Nanobody mutations against a plasmid pRiA4b Orf3-like domain-containing protein

Target, plasmid pRiA4b Orf3-like domain-containing protein (Gammaproteobacteria): MIHTIHLKLLDGMNANHAWGCSIELPSDFSLEEVHLAIQNALEFDDDHMYEFSISNSIRGKNVSEYTCDSDEIYKTTIENILESSKGKKIYYLFDYGDNWVFQISRSRKKPFTAELDTFYPRVIDESGVKPIQYPDWEE
Parent sequence, a nanobody, numbered sequentially along the chain: EVQLVESGGGLVQTGDSLRLSCAASGSIYSFSYMAWFRQAPGKQRELVARVFGATSTSYADFAKVRFTISRDTAKQTVYLQMSSLRPEDTAVYYCAVSRGPKDYWGQGTQVTVSS

Predicted complex (target, then binder):
Amino acid sequence: MIHTIHLKLLDGMNANHAWGCSIELPSDFSLEEVHLAIQNALEFDDDHMYEFSISNSIRGKNVSEYTCDSDEIYKTTIENILESSKGKKIYYLFDYGDNWVFQISRSRKKPFTAELDTFYPRVIDESGVKPIQYPDWEE
Amino acid sequence: EVQLVESGGGLVQTGDSLRLSCAASGSIYSFSYMAWFRQAPGKQRELVARVFGATSTSYADFAKVRFTISRDTAKQTVYLQMSSLRPEDTAVYYCAVSRGPKDYWGQGTQVTVSS
């Protein structure tokens, strides 16, 4: 089954503009595969550590943390984290230096069977100004 | 942008093996998503195999035992090793890459398997 998630930029050293998108992805993607999908959507270099967290707010106490150096990042699926986070928010932090923070949420779109002529994961409904990981001097 | 060139197709007999290659060139970004699709005459194009990141591969049921996808990141190349080929594997095989919201497709390479 294909699930749709929303990704919304919340914070970052170079996060100067609002941005978000939706990603259609297999429901059994591990959090490591979700990380790769997010990096692909951002067109970032995947060159820093990351984590997922469940919390009431961006700065609130984390109920759960899934760091990139733990076995849990490979065992927990996107379906699992969406289910276990009901009533709370899911955050994705990339680069502890630049502090890129995104919120992940479930779309209201029903899960569906993968389309034959379609490459998943797939980025759709992109809005705002795409963030630049390493802006140059004239930007 | 990204340019994809498939090679390695041809006419083979039932039971033979064949290795398809797809070389990608263009911008400086690395391969995150690489896949092989195929289109048999009169059918819709369908996924054969996909590689995503370091650990994720996925295969269509018909390919799961007989085909292997792999990549060489240094050469920006993805491979499809096909073994125990059957006449129903006859199709045009397409390489595909996805980055951001955009998909890139090769022109395809013909594989024909005779009985």
Every structure and every binding outcome below is computed by a structure prediction model; none has been measured in an assay.

1. Round 1 tests S32H/R50I/R99H. The triple mutation seems to hurt binding in the model's prediction, and the parent sequence stays unchanged. In the parent, S32 in CDR1 only grazes target N40, R50 in CDR2 packs against target F29, and R99 in CDR3 packs against target E43 and forms a salt bridge with it. The model does not place the triple variant confidently, so its new contacts are unknown. One likely factor is charge: isoleucine has none and histidine is mostly neutral, so the pairing with E43 is probably weakened. The three effects cannot be separated.

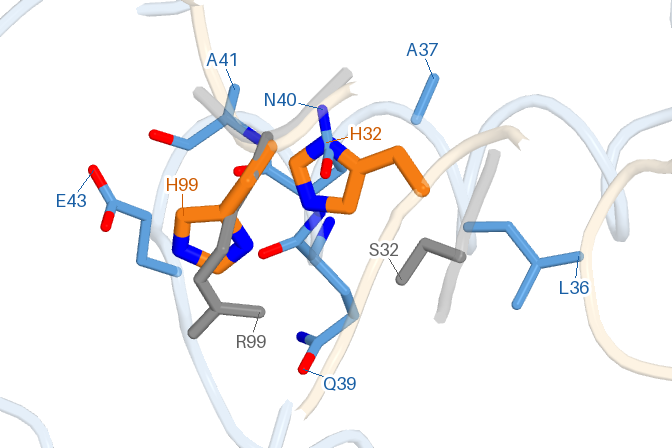
Close-up of S32H and R99H laid onto the earlier design's pose, with old side chains in gray, new ones in orange and target residues L36, A37, Q39, N40, A41 and E43 in blue. These views use one predicted model apiece and draw its polar contacts as dashes; only those that persist from model to model count as bonds in the text.

2. Round 2 tests F52Y/G100N. The pair is predicted to leave the binder's hold on the target much looser than the parent's, and it is not carried forward. F52, in CDR2, packs against target F29, E33, L36, A37 and P121, a largely nonpolar surface. G100, in CDR3, shares a backbone-to-backbone hydrogen bond with target N40. Neither new residue has a reliable predicted position. Tyrosine keeps the aromatic ring but adds a polar hydroxyl, which may suit this nonpolar surface less well; N100 could equally be responsible.

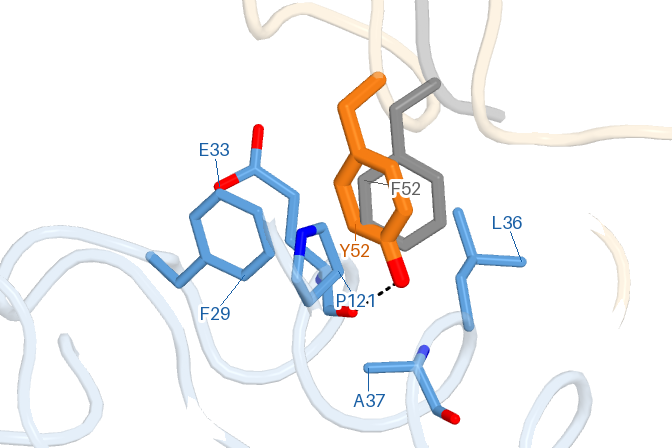
Close-up of F52Y, with target residues F29, E33, L36, A37 and P121.

3. Round 3 tests F52R/G53P. From what the model says, the pair likely diminishes binding, and the parent sequence is retained. F52 again gives up its packing against target F29, E33, L36, A37 and P121, while G53, its CDR2 neighbor, has only slight contact with L36 to lose. The variant's pose is too uncertain to show what R52 or P53 does instead. A plausible reason is that a charged arginine is a poor substitute for phenylalanine among mostly nonpolar side chains, although the proline may also contribute.

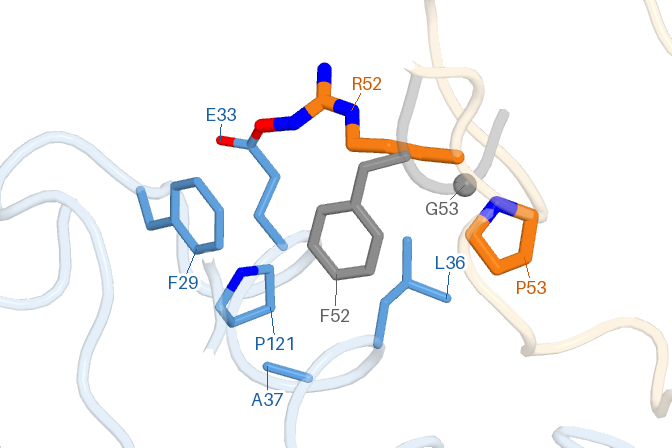
Close-up of F52R and G53P, with target residues F29, E33, L36, A37 and P121.

4. Round 4 tests T55H/G100K. Predicted affinity is sharply decreased relative to the parent sequence, which remains the reference. T55, in CDR2, makes no steady contact with the target, so the parent's contacts offer no explanation for an effect of T55H. G100 in CDR3 has its backbone hydrogen bond with target N40 to lose. No dependable pose is available for the variant. Lysine puts a long side chain where glycine has none, and that added bulk may disturb the close backbone approach, but the two mutations are not tested apart.

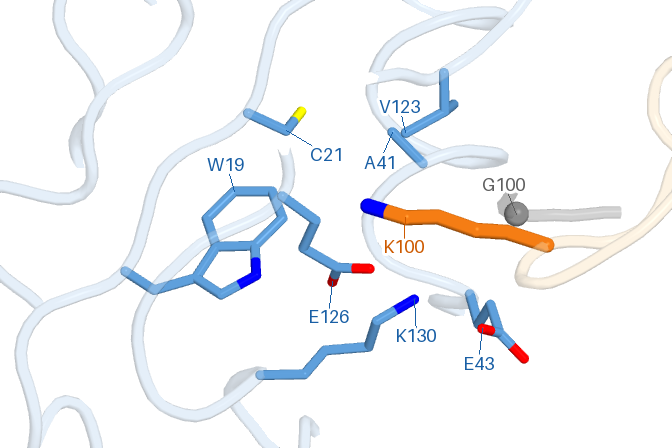
Close-up of G100K laid onto the earlier design's pose, with target residues W19, C21, A41, E43, V123, E126 and K130.

5. Round 5 tests Y33K/R99G. In the model, this pair strongly weakens binding to the target, and the parent sequence carries on. Y33, in CDR1, packs against target N40, F119 and P121; R99, in CDR3, packs against and forms a salt bridge with target E43. The variant's placement is not trustworthy enough to assign replacement contacts. Glycine has no side chain with which to keep the salt bridge, and a charged lysine is probably less at home beside F119 and P121. Either change, or both, could account for the loss.

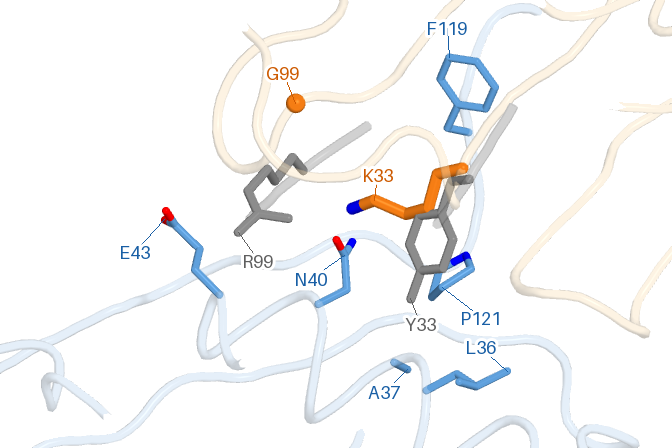
Close-up of Y33K and R99G, with target residues L36, A37, N40, E43, F119 and P121.

6. Round 6 tests F52I/D103W. The pair seems to hurt predicted binding badly, so the parent sequence is kept. F52 in CDR2 covers target F29, E33, L36, A37 and P121, whereas D103 in CDR3 has only marginal contact with target F119. The model settles on no reliable arrangement for the variant. Isoleucine is nonpolar like phenylalanine, so polarity does not explain the result at position 52; its smaller, nonaromatic side chain may cover less surface. The large tryptophan at 103 is an equally open possibility.

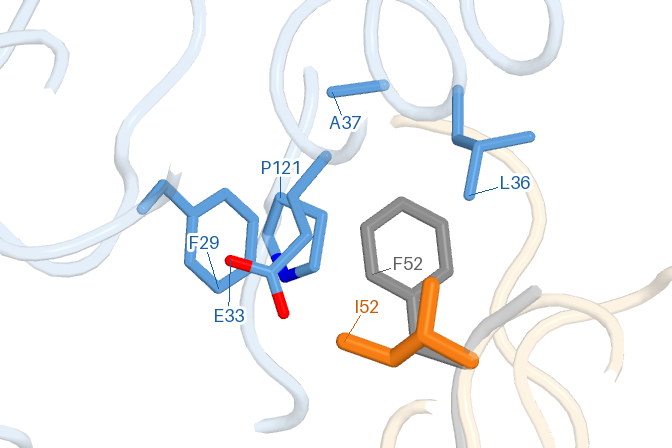
Close-up of F52I laid onto the earlier design's pose, with target residues F29, E33, L36, A37 and P121.

7. Round 7 tests M34T/F52E. The predicted hold on the target is much looser than the parent's, and neither mutation is retained. M34, in CDR1, makes only slight contact with target F119, while F52 packs against F29, E33, L36, A37 and P121. The new contacts cannot be read from so uncertain a pose. Glutamate carries a negative charge into a mostly nonpolar patch that also contains the negatively charged E33, so repulsion is a reasonable inference. The share due to M34T is unknown.

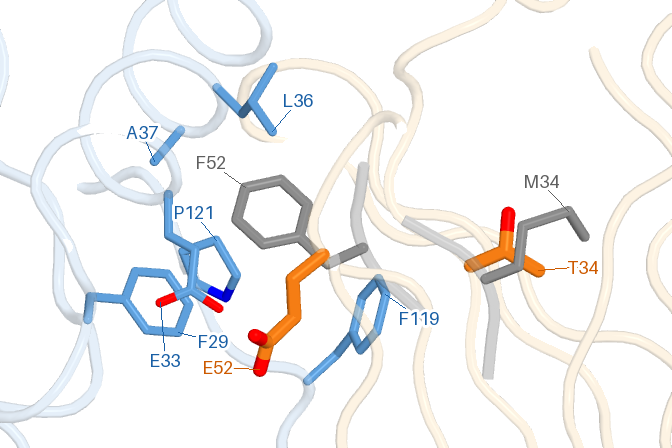
Close-up of M34T and F52E, with target residues F29, E33, L36, A37, F119 and P121.

8. Round 8 tests F52L/R99L. This combination likely diminishes binding, according to the model, and the parent sequence remains in place. Leucine at 52 stays nonpolar, but whether it recovers the packing of F52 against target F29, E33, L36, A37 and P121 cannot be told, because the predicted pose is unreliable. At 99, the loss is easier to reason about: leucine has no charge with which to replace the arginine's salt bridge to target E43. That may drive the result, though the pair does not isolate it.

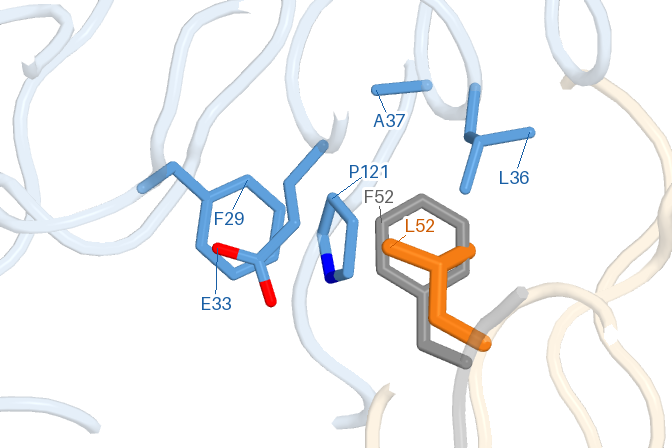
Close-up of F52L, with target residues F29, E33, L36, A37 and P121.

9. Round 9 tests A35M/S56Q. Predicted affinity is strongly decreased relative to the parent sequence, which is left as it was. A35, in CDR1, packs against target F119, and S56, in CDR2, hydrogen-bonds to and packs against target E33. What M35 and Q56 do is not resolved with any confidence. Both replacements are larger than the residues they displace, so crowding at one or both sites is a possible cause. Glutamine can still hydrogen-bond, which means lost polarity is not the obvious explanation at 56.

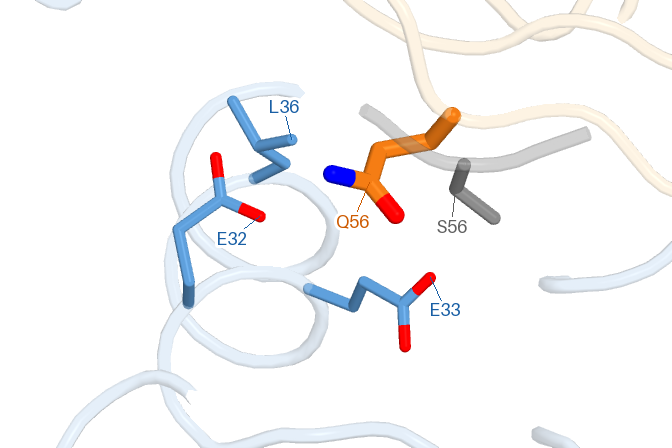
Close-up of S56Q laid onto the earlier design's pose, with target residues E32, E33 and L36.

10. Round 10 tests F31S/F52L/S56T. The triple mutation greatly strengthens predicted binding to the target and becomes the new parent sequence. F31, in CDR1, has no steady target contact; S31 packs against target Q39 and hydrogen-bonds to the backbone of F44. L52 keeps F29 and L36 but gives up E33, A37 and P121. T56 now hydrogen-bonds to E32 rather than E33, and packs against E33 and L36. Elsewhere, Y29 packs against E43, S30 hydrogen-bonds to the backbone of D45, and R45 gains a backbone-to-backbone hydrogen bond with D117. The small, polar S31 may help CDR1 settle, but the gain belongs to the combination.

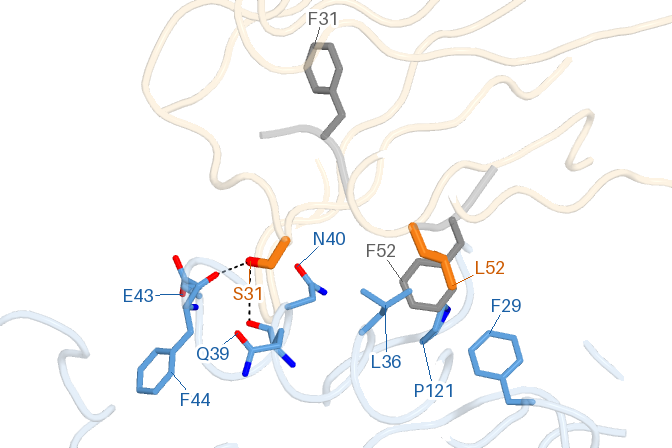
Close-up of F31S and F52L, with target residues F29, L36, Q39, N40, E43, F44 and P121.

11. Round 11 tests S31Y/R99Y. The pair seems to hurt predicted binding severely, and the parent from round 10 is retained. S31 has its packing against target Q39 and its hydrogen bond to the F44 backbone at stake; R99 has its packing and salt bridge with E43. No confident placement emerges for either tyrosine. Tyrosine is much bulkier than serine and lacks arginine's positive charge, so both sites offer a plausible reason for the loss, and the test cannot choose between them.

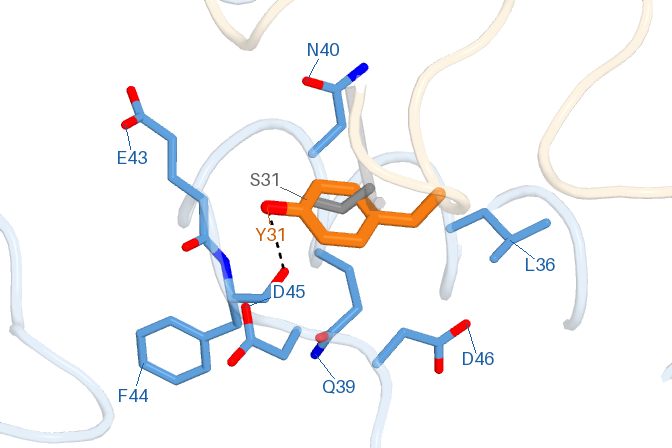
Close-up of S31Y, with target residues L36, Q39, N40, E43, F44, D45 and D46.

12. Round 12 tests S30R/S58N. The model predicts a tighter hold on the target than the parent's, and both mutations are carried forward. S30, in CDR1, loses its hydrogen bond to the D45 backbone, and R30 has only light contact with target D45, D46 and D47. In CDR2, S58 makes no steady contact, whereas N58 hydrogen-bonds to target E33. The positive charge of R30 near three acidic residues may be favorable even without a firm contact. How the benefit divides between the two mutations is unknown.

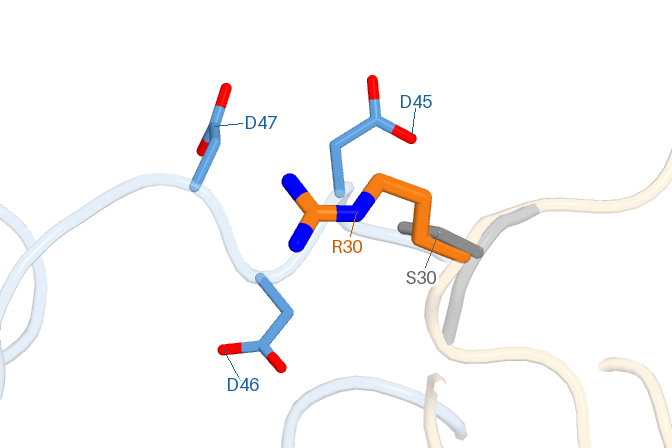
Close-up of S30R, with target residues D45, D46 and D47.

13. Round 13 tests Y29D/R50L. From what the model says, the pair likely diminishes binding, so the parent from round 12 stands. Y29 packs against target E43, but D29 sets a like charge close to it. R50 packs against F29 and F119 and hydrogen-bonds to the backbone of Y120; L50 keeps only the F119 packing. L52 gains P121 but loses E33, and N58 loses its hydrogen bond to E33. Repulsion at 29 and the loss of a polar group at 50 both fit the result.

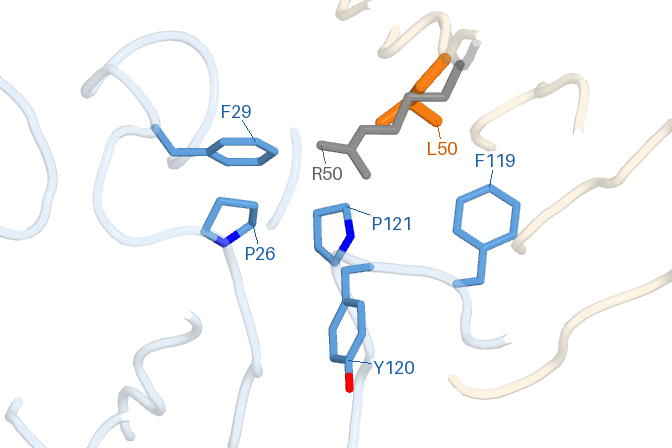
Close-up of R50L, with target residues P26, F29, F119, Y120 and P121.

14. Round 14 tests R50K/L52F. Predicted affinity is decreased relative to the parent sequence, which again stays in place. K50 preserves the hydrogen bond to the Y120 backbone but loses packing against target F29 and F119. F52 packs against L36 and D46, no longer against F29 or E33. Y33 gains packing against L36 and a hydrogen bond to the A37 backbone, yet T56 loses its hydrogen bond to E32 and its packing against E33, and N58 loses its hydrogen bond to E33. The larger F52 may unsettle the neighboring CDR2 contacts, though R50K could contribute.

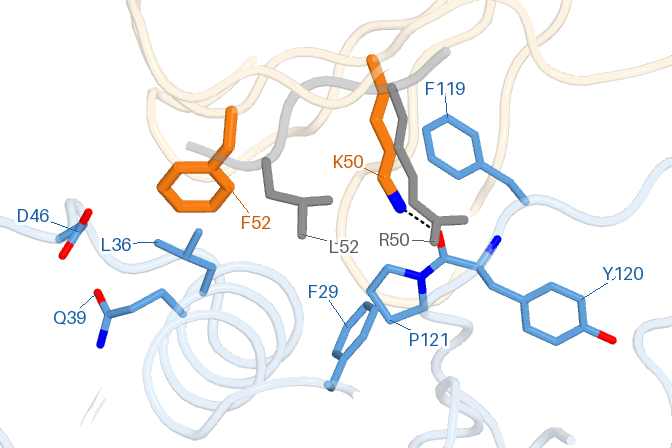
Close-up of R50K and L52F, with target residues F29, L36, Q39, D46, F119, Y120 and P121.

15. Round 15 tests Y29K/Y33I. In the model, this pair strengthens binding to the target and becomes the new parent sequence. K29 retains the packing against target E43 and adds a salt bridge with D45. I33 packs against the same N40, F119 and P121 as Y33 does. L52 gains P121 but loses E33, and R50 loses its packing against F119. The new positive charge facing acidic residues is the most visible reason for the gain; the contribution of Y33I is not isolated.

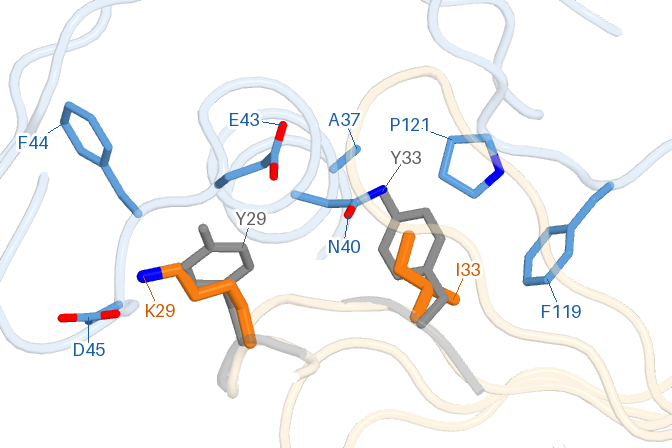
Close-up of Y29K and Y33I, with target residues A37, N40, E43, F44, D45, F119 and P121.

The sequence standing after round 15 is the overall best, with predicted binding far stronger than that of the starting design: EVQLVESGGGLVQTGDSLRLSCAASGSIKRSSIMAWFRQAPGKQRELVARVLGATTTNYADFAKVRFTISRDTAKQTVYLQMSSLRPEDTAVYYCAVSRGPKDYWGQGTQVTVSS

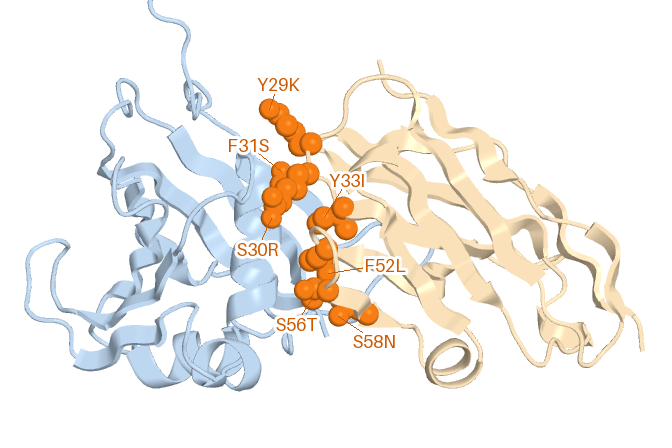
The whole final complex, with the target in pale blue, the binder in pale orange and the side chains that differ from the start shown as orange spheres.

The predictions favor a binder that answers the target's acidic residues with positive charge and hydrogen bonds, and its nonpolar patches with fitting nonpolar side chains. Near E43 and D45, lysine suits position 29 and aspartate appears unsuitable. Arginine at 99 pairs with E43; histidine, glycine, leucine and tyrosine all accompany losses there, though always beside other mutations. Arginine at 30 lies near D45, D46 and D47, but its separate value is uncertain.

In CDR2, arginine at 50 is the safest choice, since isoleucine, leucine and lysine all appear in weaker combinations. Position 52 favors a nonpolar residue that reaches F29 and L36. Leucine serves in the best design but also appears in a losing pair, so its value depends on its partners; tyrosine, arginine, glutamate and isoleucine find no support. Threonine at 56 and asparagine at 58 supply hydrogen bonds to E32 and E33.

In CDR1, small, polar serine at 31 looks preferable to tyrosine, and isoleucine at 33 fits against F119 and P121, where lysine fares poorly in its one paired test. Alanine at 35 also packs against F119, and methionine there is best avoided. Glycine at 100 keeps its backbone bonding with N40; asparagine and lysine both coincide with large predicted losses. Because every round combines mutations, these preferences are guides for further testing, not isolated effects.